A binder for this site on a GNAT family acetyltransferase from Gammaproteobacteria faced a mixed chemical problem. The surface set bulky aromatic rings beside glycines on its strands, while its loops mingled hydrophobic and positively charged side chains. Covering it meant burying uneven nonpolar patches without leaving polar groups unpaired.

Target sequence: MALVVHQKSTETELKIDFTLSPKSEDIESIYESLGEFNQKFAPEVKDISYGFFIRDNSGKVIGGLTGFIFVTSIQIRFLWLSEALRKQGIGSQLMHEVECEAKRRDIENIMVDTFTFQAPKFYESLGFREIGRYEDYLVKGVDKIFYHKSLKNN

Starting binder, an 88-residue minibinder with three helices: SNMDLLEAAYYLDIFIGLAKETLEQNKEETEDYKKLEKYLKQLEEFYKKFENSDEMSEEELDQLFDDFEKFLDENIQDFLAVASELRQ

This is the structural model for those sequences.
Amino acid sequence: MALVVHQKSTETELKIDFTLSPKSEDIESIYESLGEFNQKFAPEVKDISYGFFIRDNSGKVIGGLTGFIFVTSIQIRFLWLSEALRKQGIGSQLMHEVECEAKRRDIENIMVDTFTFQAPKFYESLGFREIGRYEDYLVKGVDKIFYHKSLKNN
Amino acid sequence: SNMDLLEAAYYLDIFIGLAKETLEQNKEETEDYKKLEKYLKQLEEFYKKFENSDEMSEEELDQLFDDFEKFLDENIQDFLAVASELRQ
């Protein structure tokens, strides 16, 4: 069902369409317009995707993380280890590698979010501090916690 | 599918973790409890398939991602509603 809004300056009706299956060309149109706008003000500023991958002997990804870098901040988006790799310090090794790469690039901030039932103490043990949370994010009693680590004094 | 292995595993960890914590905190085997157990079993089956995907063809792996996305699209709202009812 489309929502109809009125454009105040022209009294024109605009349609706002919702979809769970957006077309790739529509998504790309928005990204292209944002890129054109950003080029006018900051022509070399853009998100840089990155990843650290752990592979077995066949080349299959069995753990790692991905995220993006924006200016002086690095976001860890997806961190996962297969069950065979867990509780062996490998997660800490990955986070160390992210920090090393961040320092090489003069990144000042590392950010990650997690749920209360996952391992938030893992991030706290690495020097991350909670800077906010979305309470009852999935269901009541399950918060999404936002963590930050500053690298400015390192 | 636009999803990759790391993203799929990430979502699976979230939903499996939520289901397991909810079931551990609620010991009364109501209809919602059994429904959440069924969802957990389905999620664990997806997780196992992704972990054993090294012998899949590219087409088989793409189908697995599509199947998982369809499972989420069809069931995630009910999964969250059932988990929420059990946690109240």

All structures and binding effects described here were computed, not measured. Each round made replacements in the template, meaning the best design so far. Target residues are labelled as such; all others belong to the binder.

## Round 1: E7->P and S84->D

E7 in helix 1 rested on target F78, and S84 in helix 3 on target V139. Replacing both was predicted to be neutral, so the template stood. P7 kept its contact, while D84 added packing and a backbone hydrogen bond with target K140. Proline's cost to a helix may have offset that gain.

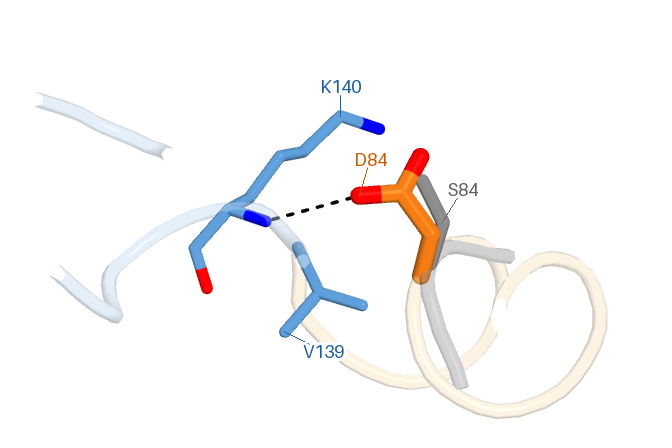
S84->D near target V139 and K140, with the old side chain gray, the new one orange and target residues blue. Throughout, dashed lines are the polar contacts of just the one model drawn; the discussion ignores those that don't recur across predictions.

## Round 2: E21->I and S84->D

E21 in helix 1 only grazed target F117 and V142, while S84 lay against target V139. The modelled interface improved, and both replacements were kept. I21 packed against target F117, D84 hydrogen-bonded to the target K140 backbone, and L80 reached target L138. Isoleucine plausibly suited an aromatic neighbor better than glutamate did, though neither replacement was tested alone.

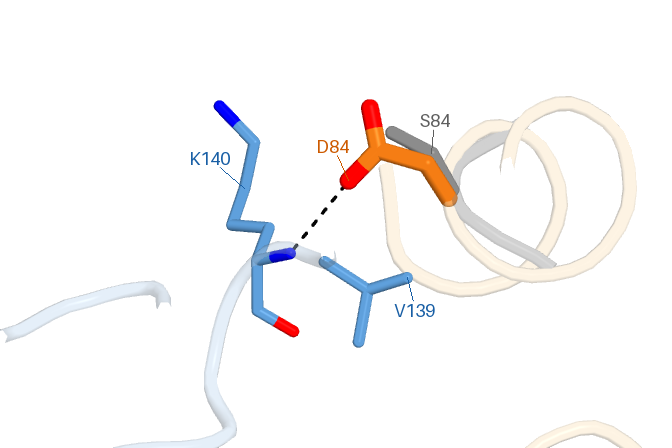
S84->D beside target V139 and K140.

## Round 3: L5->A and R87->E

L5 in helix 1 brushed target K60 and V61. R87 in helix 3 touched target V139 and hydrogen-bonded to the target K140 backbone. The pair was computed to be unfavorable and was dropped. Both positions largely disengaged, and Y47 lost target W80, although L18 gained target L138. The missing hydrogen bonds probably contributed.

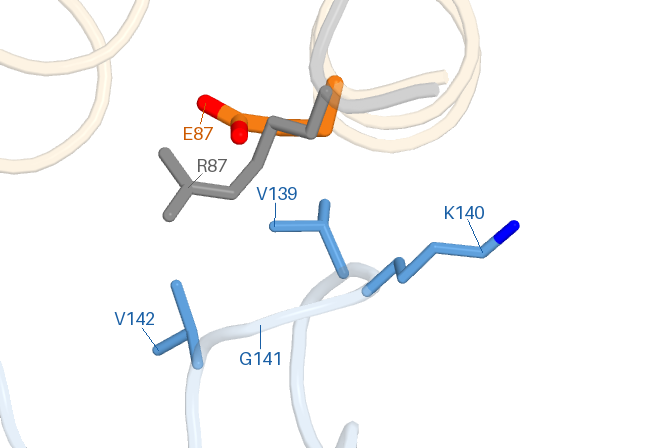
R87->E with target V139 through V142.

## Round 4: D13->W and I14->S

In helix 1, D13 hydrogen-bonded to target W80 and formed a salt bridge with target R86, while I14 covered target F115. The variant was predicted to be strongly deleterious. It could not be placed reliably on the target, perhaps because a charge pair and a hydrophobic contact were removed together.

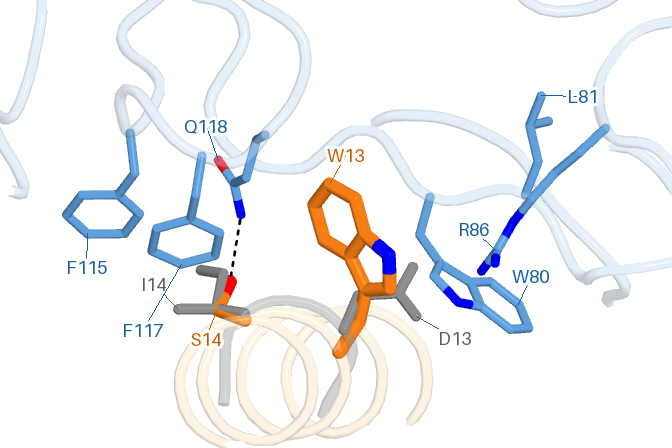
D13->W and I14->S near target W80, R86 and F115.

## Round 5: L6->I and S53->Y

L6 in helix 1 lay over target G64, L65, T66 and W80; S53 in helix 2 scarcely reached target K60. This variant outperformed the template in silico and succeeded it. I6 traded target L65 for target F53, G63 and F78. Y53 packed against target K60 and V61, hydrogen-bonding to the latter's backbone. Isoleucine's different branching, tyrosine's reach, or both may have improved the fit.

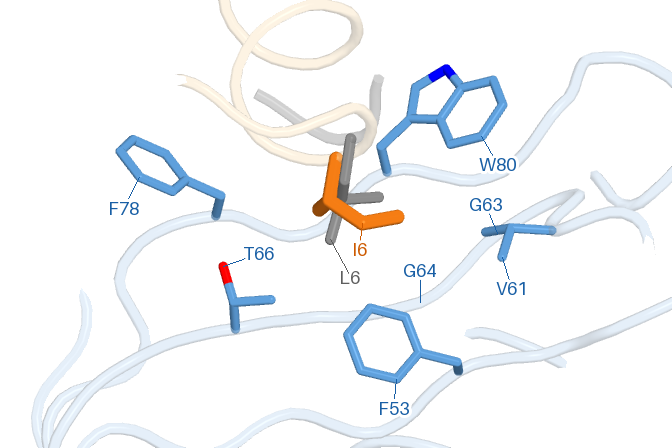
L6->I among target F53, G63, G64, T66, F78 and W80.

## Round 6: D4->N and I6->W

D4 in helix 1 had no stable partner, whereas I6 sat amid the target's strand glycines and aromatics. The replacements were predicted to impair binding. W6 touched more of the site and hydrogen-bonded to the target F78 backbone, but L5 and Y53 lost packing against target V61, and Y11 against target F78. The bulky indole may have displaced its neighbors.

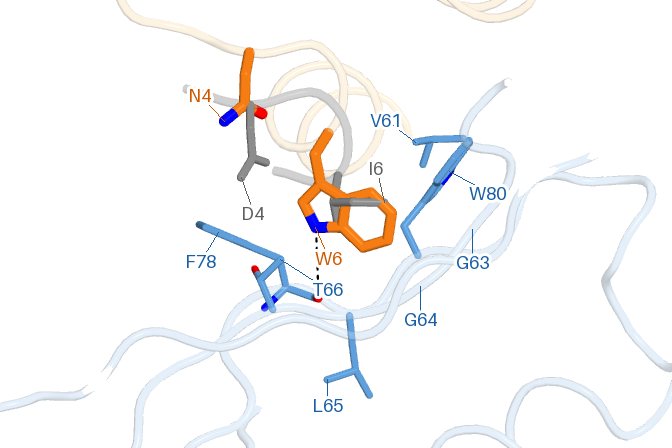
I6->W and D4->N, with target V61, G64, F78 and W80.

## Round 7: Y10->D and Y53->A

Y10 in helix 1 leaned on target F78, and Y53 engaged target K60 and V61. The modelled interface deteriorated sharply. D10 still met target F78, but A53 made no lasting contact, and E51 sat near the like-charged target E83. Lost packing and charge repulsion were both plausible causes.

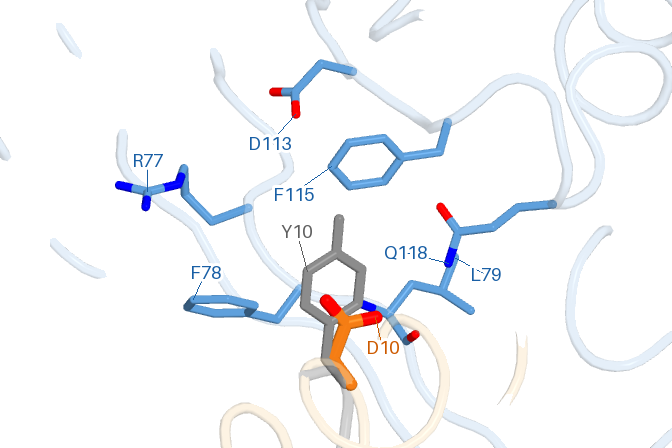
Y10->D near target R77, F78 and D113.

## Round 8: Y10->N and E51->W

Y10 contacted target F78, while E51 in helix 2 shared a backbone hydrogen bond with target K60. The combination was computed to be highly unfavorable. No dependable bound arrangement emerged, so contacts could not explain the result.

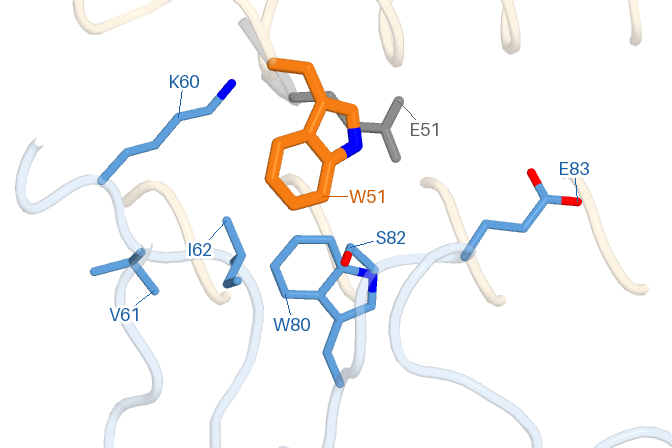
E51->W near target K60, V61 and E83.

## Round 9: A9->Q and Y10->D

The helix 1 neighbors A9 and Y10 touched target W80 and F78, respectively. Their replacement was predicted to be neutral and was not adopted. Both contacts persisted. Because Y10->D was tolerated here, Y53->A became the likelier cause of the loss in round 7, unless Q9 was compensating.

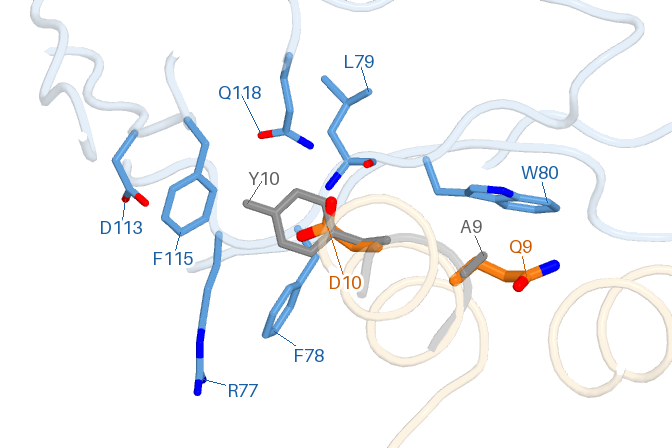
A9->Q and Y10->D with target F78 and W80.

## Round 10: E7->V and Y47->G

E7 lay against target F78, and Y47 in helix 2 hydrogen-bonded to target W80 and R86. The variant underperformed in silico. V7 retained its contact, but G47 made none, and Y53 stopped packing against target V61. Glycine removed the hydrogen-bonding side chain and may also have loosened the helix.

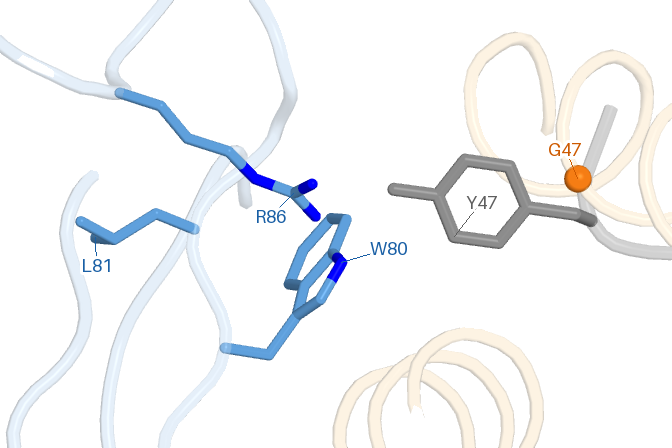
Y47->G near target W80, L81 and R86.

## Round 11: A9->N and L72->Q

A9 touched target W80, while L72 in helix 3 had no consistent target contact. The pair was predicted to be beneficial and entered the template. N9 stayed against target W80, and Q72 remained uninvolved. D13 regained a hydrogen bond to target W80, while L5 and Y53 lost packing against target V61. These mixed shifts did not clearly explain the gain.

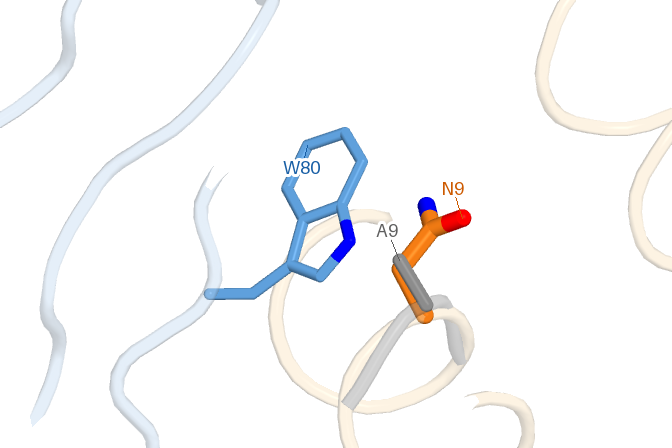
A9->N beside target W80.

## Round 12: I6->L, Y53->S and D84->S

I6 nestled against the target's strands, while Y53 and D84 hydrogen-bonded to the backbones of target V61 and K140. Restoring their starting residues was computed to be unfavorable. Both bonds vanished, and L6 missed target F53, G63 and F78. This supported the three earlier replacements as a group without ranking them.

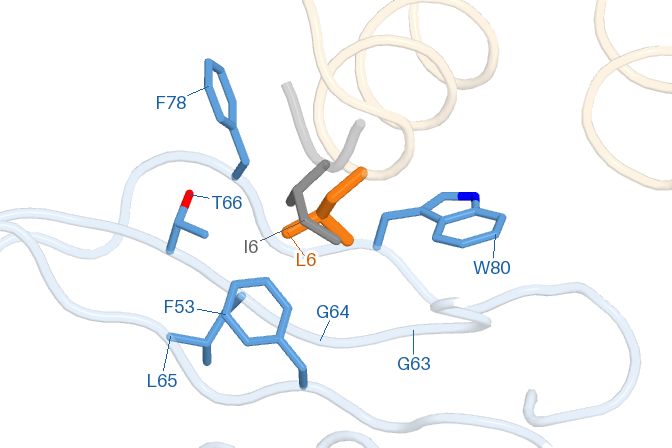
I6->L among target F53, G64, L65, F78 and W80.

## Round 13: M3->Y, I14->V and R87->N

M3, early in helix 1, lacked a steady partner. I14 touched target F115 and F117, and R87 engaged target V139 and K140. The replacements were predicted to improve binding and were all carried forward. Y3 packed against target Y50, F53 and T66. V14 kept target F115, N87 kept the target K140 backbone bond, and Y47 regained packing against target W80. The new aromatic patch offered a plausible explanation, though it was not isolated.

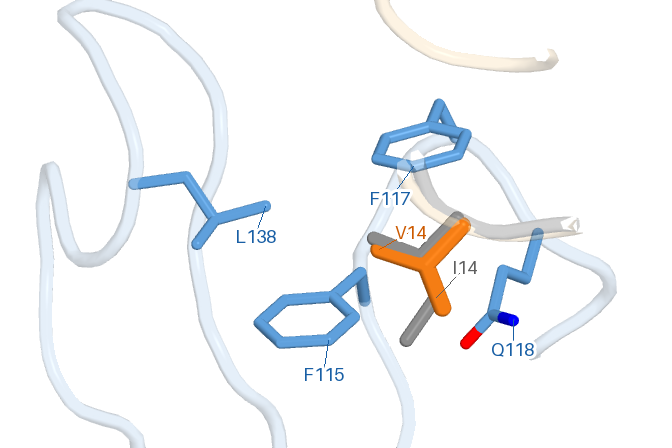
I14->V near target F115 and F117.

## Round 14: N2->Q and Y47->F

N2, at the start of helix 1, touched target F53. Y47 lay against target W80 and hydrogen-bonded to it and to target R86. The modelled interface deteriorated. Neither new residue held a contact, and Y3 lost target F53. Together with round 10, this suggested a role for the Y47 hydroxyl, although both rounds included another replacement.

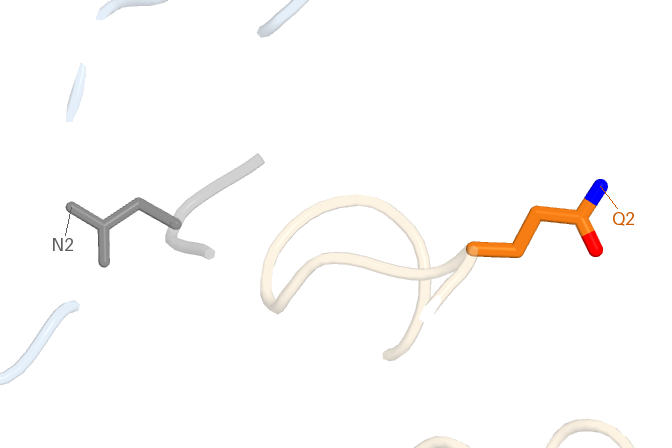
N2->Q, with the old binder overlaid on the new pose and no target residue near enough to draw.

## Round 15: L18->P and E51->R

L18 in helix 1 contacted target F117, L138 and V139, and E51 had its backbone bond with target K60. The change was predicted to impair binding severely. No trustworthy pose was found. Proline, lacking a backbone amide hydrogen, may have disrupted helix 1, or arginine may have been repelled by target K60.

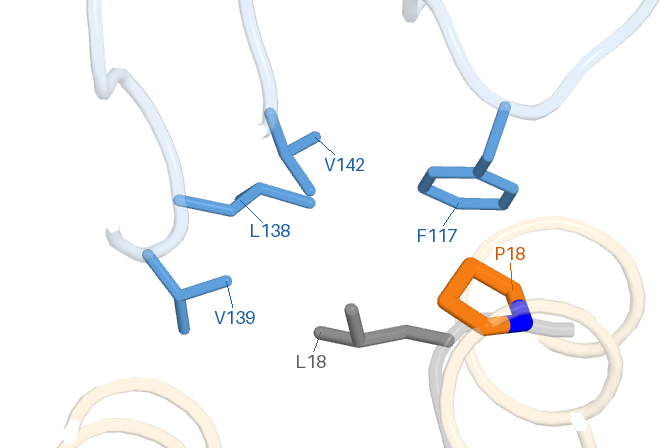
L18->P laid onto the earlier design's pose, near target F117, L138 and V139.

## Round 16: E7->D and D84->E

E7 met target F78, while D84 touched target V139 and bonded to the target K140 backbone. The variant underperformed by a wide margin in silico. Yet these contacts survived, and E84 added packing against target K140. Charges were conserved and only side-chain lengths changed; the contacts left the large loss unexplained.

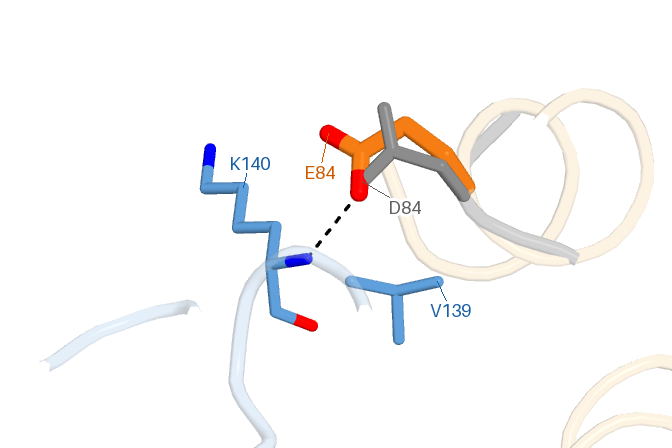
D84->E beside target V139 and K140.

## Round 17: Y3->R and Y53->I

Y3 covered target Y50, F53 and T66, while Y53 lay along target K60 and bonded to the target V61 backbone. The pair was predicted to be deleterious. R3 found no stable partner, I53 merely skimmed target K60, and N2 lost target F53. Flexible, charged arginine probably fitted the aromatic patch poorly, and isoleucine lacked tyrosine's reach and hydroxyl.

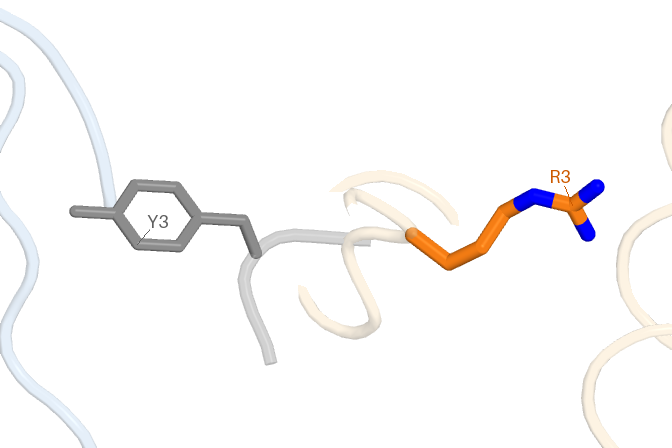
Y3->R, with the old binder overlaid on the new pose and no target residue close enough to show.

## The resulting design

The best design came from round 13 and far outperformed the start in silico. It carried M3->Y, L6->I, A9->N, I14->V, E21->I, S53->Y, L72->Q, S84->D and R87->N.

Final sequence: SNYDLIEANYYLDVFIGLAKITLEQNKEETEDYKKLEKYLKQLEEFYKKFENYDEMSEEELDQLFDDFEKFQDENIQDFLAVADELNQ

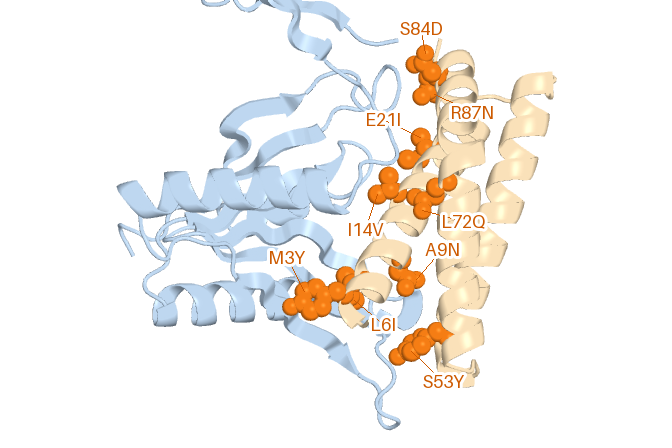
The final complex, with the target pale blue, the binder pale orange and side chains that differ from the start as orange spheres.

The predictions favored a helix 1 with well-fitted hydrophobic side chains: tyrosine at position 3 against target Y50 and F53, isoleucine at 6 over the strand glycines, and aliphatic residues at 14, 18 and 21 along target F115 and F117. D13 supplied an acidic partner for target R86, while position 9 accepted alanine or an amide beside target W80.

On helix 2, they favored tyrosines able to both pack and hydrogen-bond: Y47 at target W80 and R86, and Y53 at target K60 and V61, with D54 pairing with that lysine. On helix 3, they favored L80 against target L138 and short polar residues at 84 and 87 bonding to the target K140 backbone.

Because replacements came in groups, individual preferences remained inferences. The predictions argued against variants that put tryptophan at 6 or proline at 18, removed the tyrosines at 3, 47 or 53, or exchanged the acids at 13 or 51 for bulky residues. Even swapping acid lengths at 7 and 84 was disfavored, so neither conservative chemistry nor extra contacts guaranteed a better modelled interface.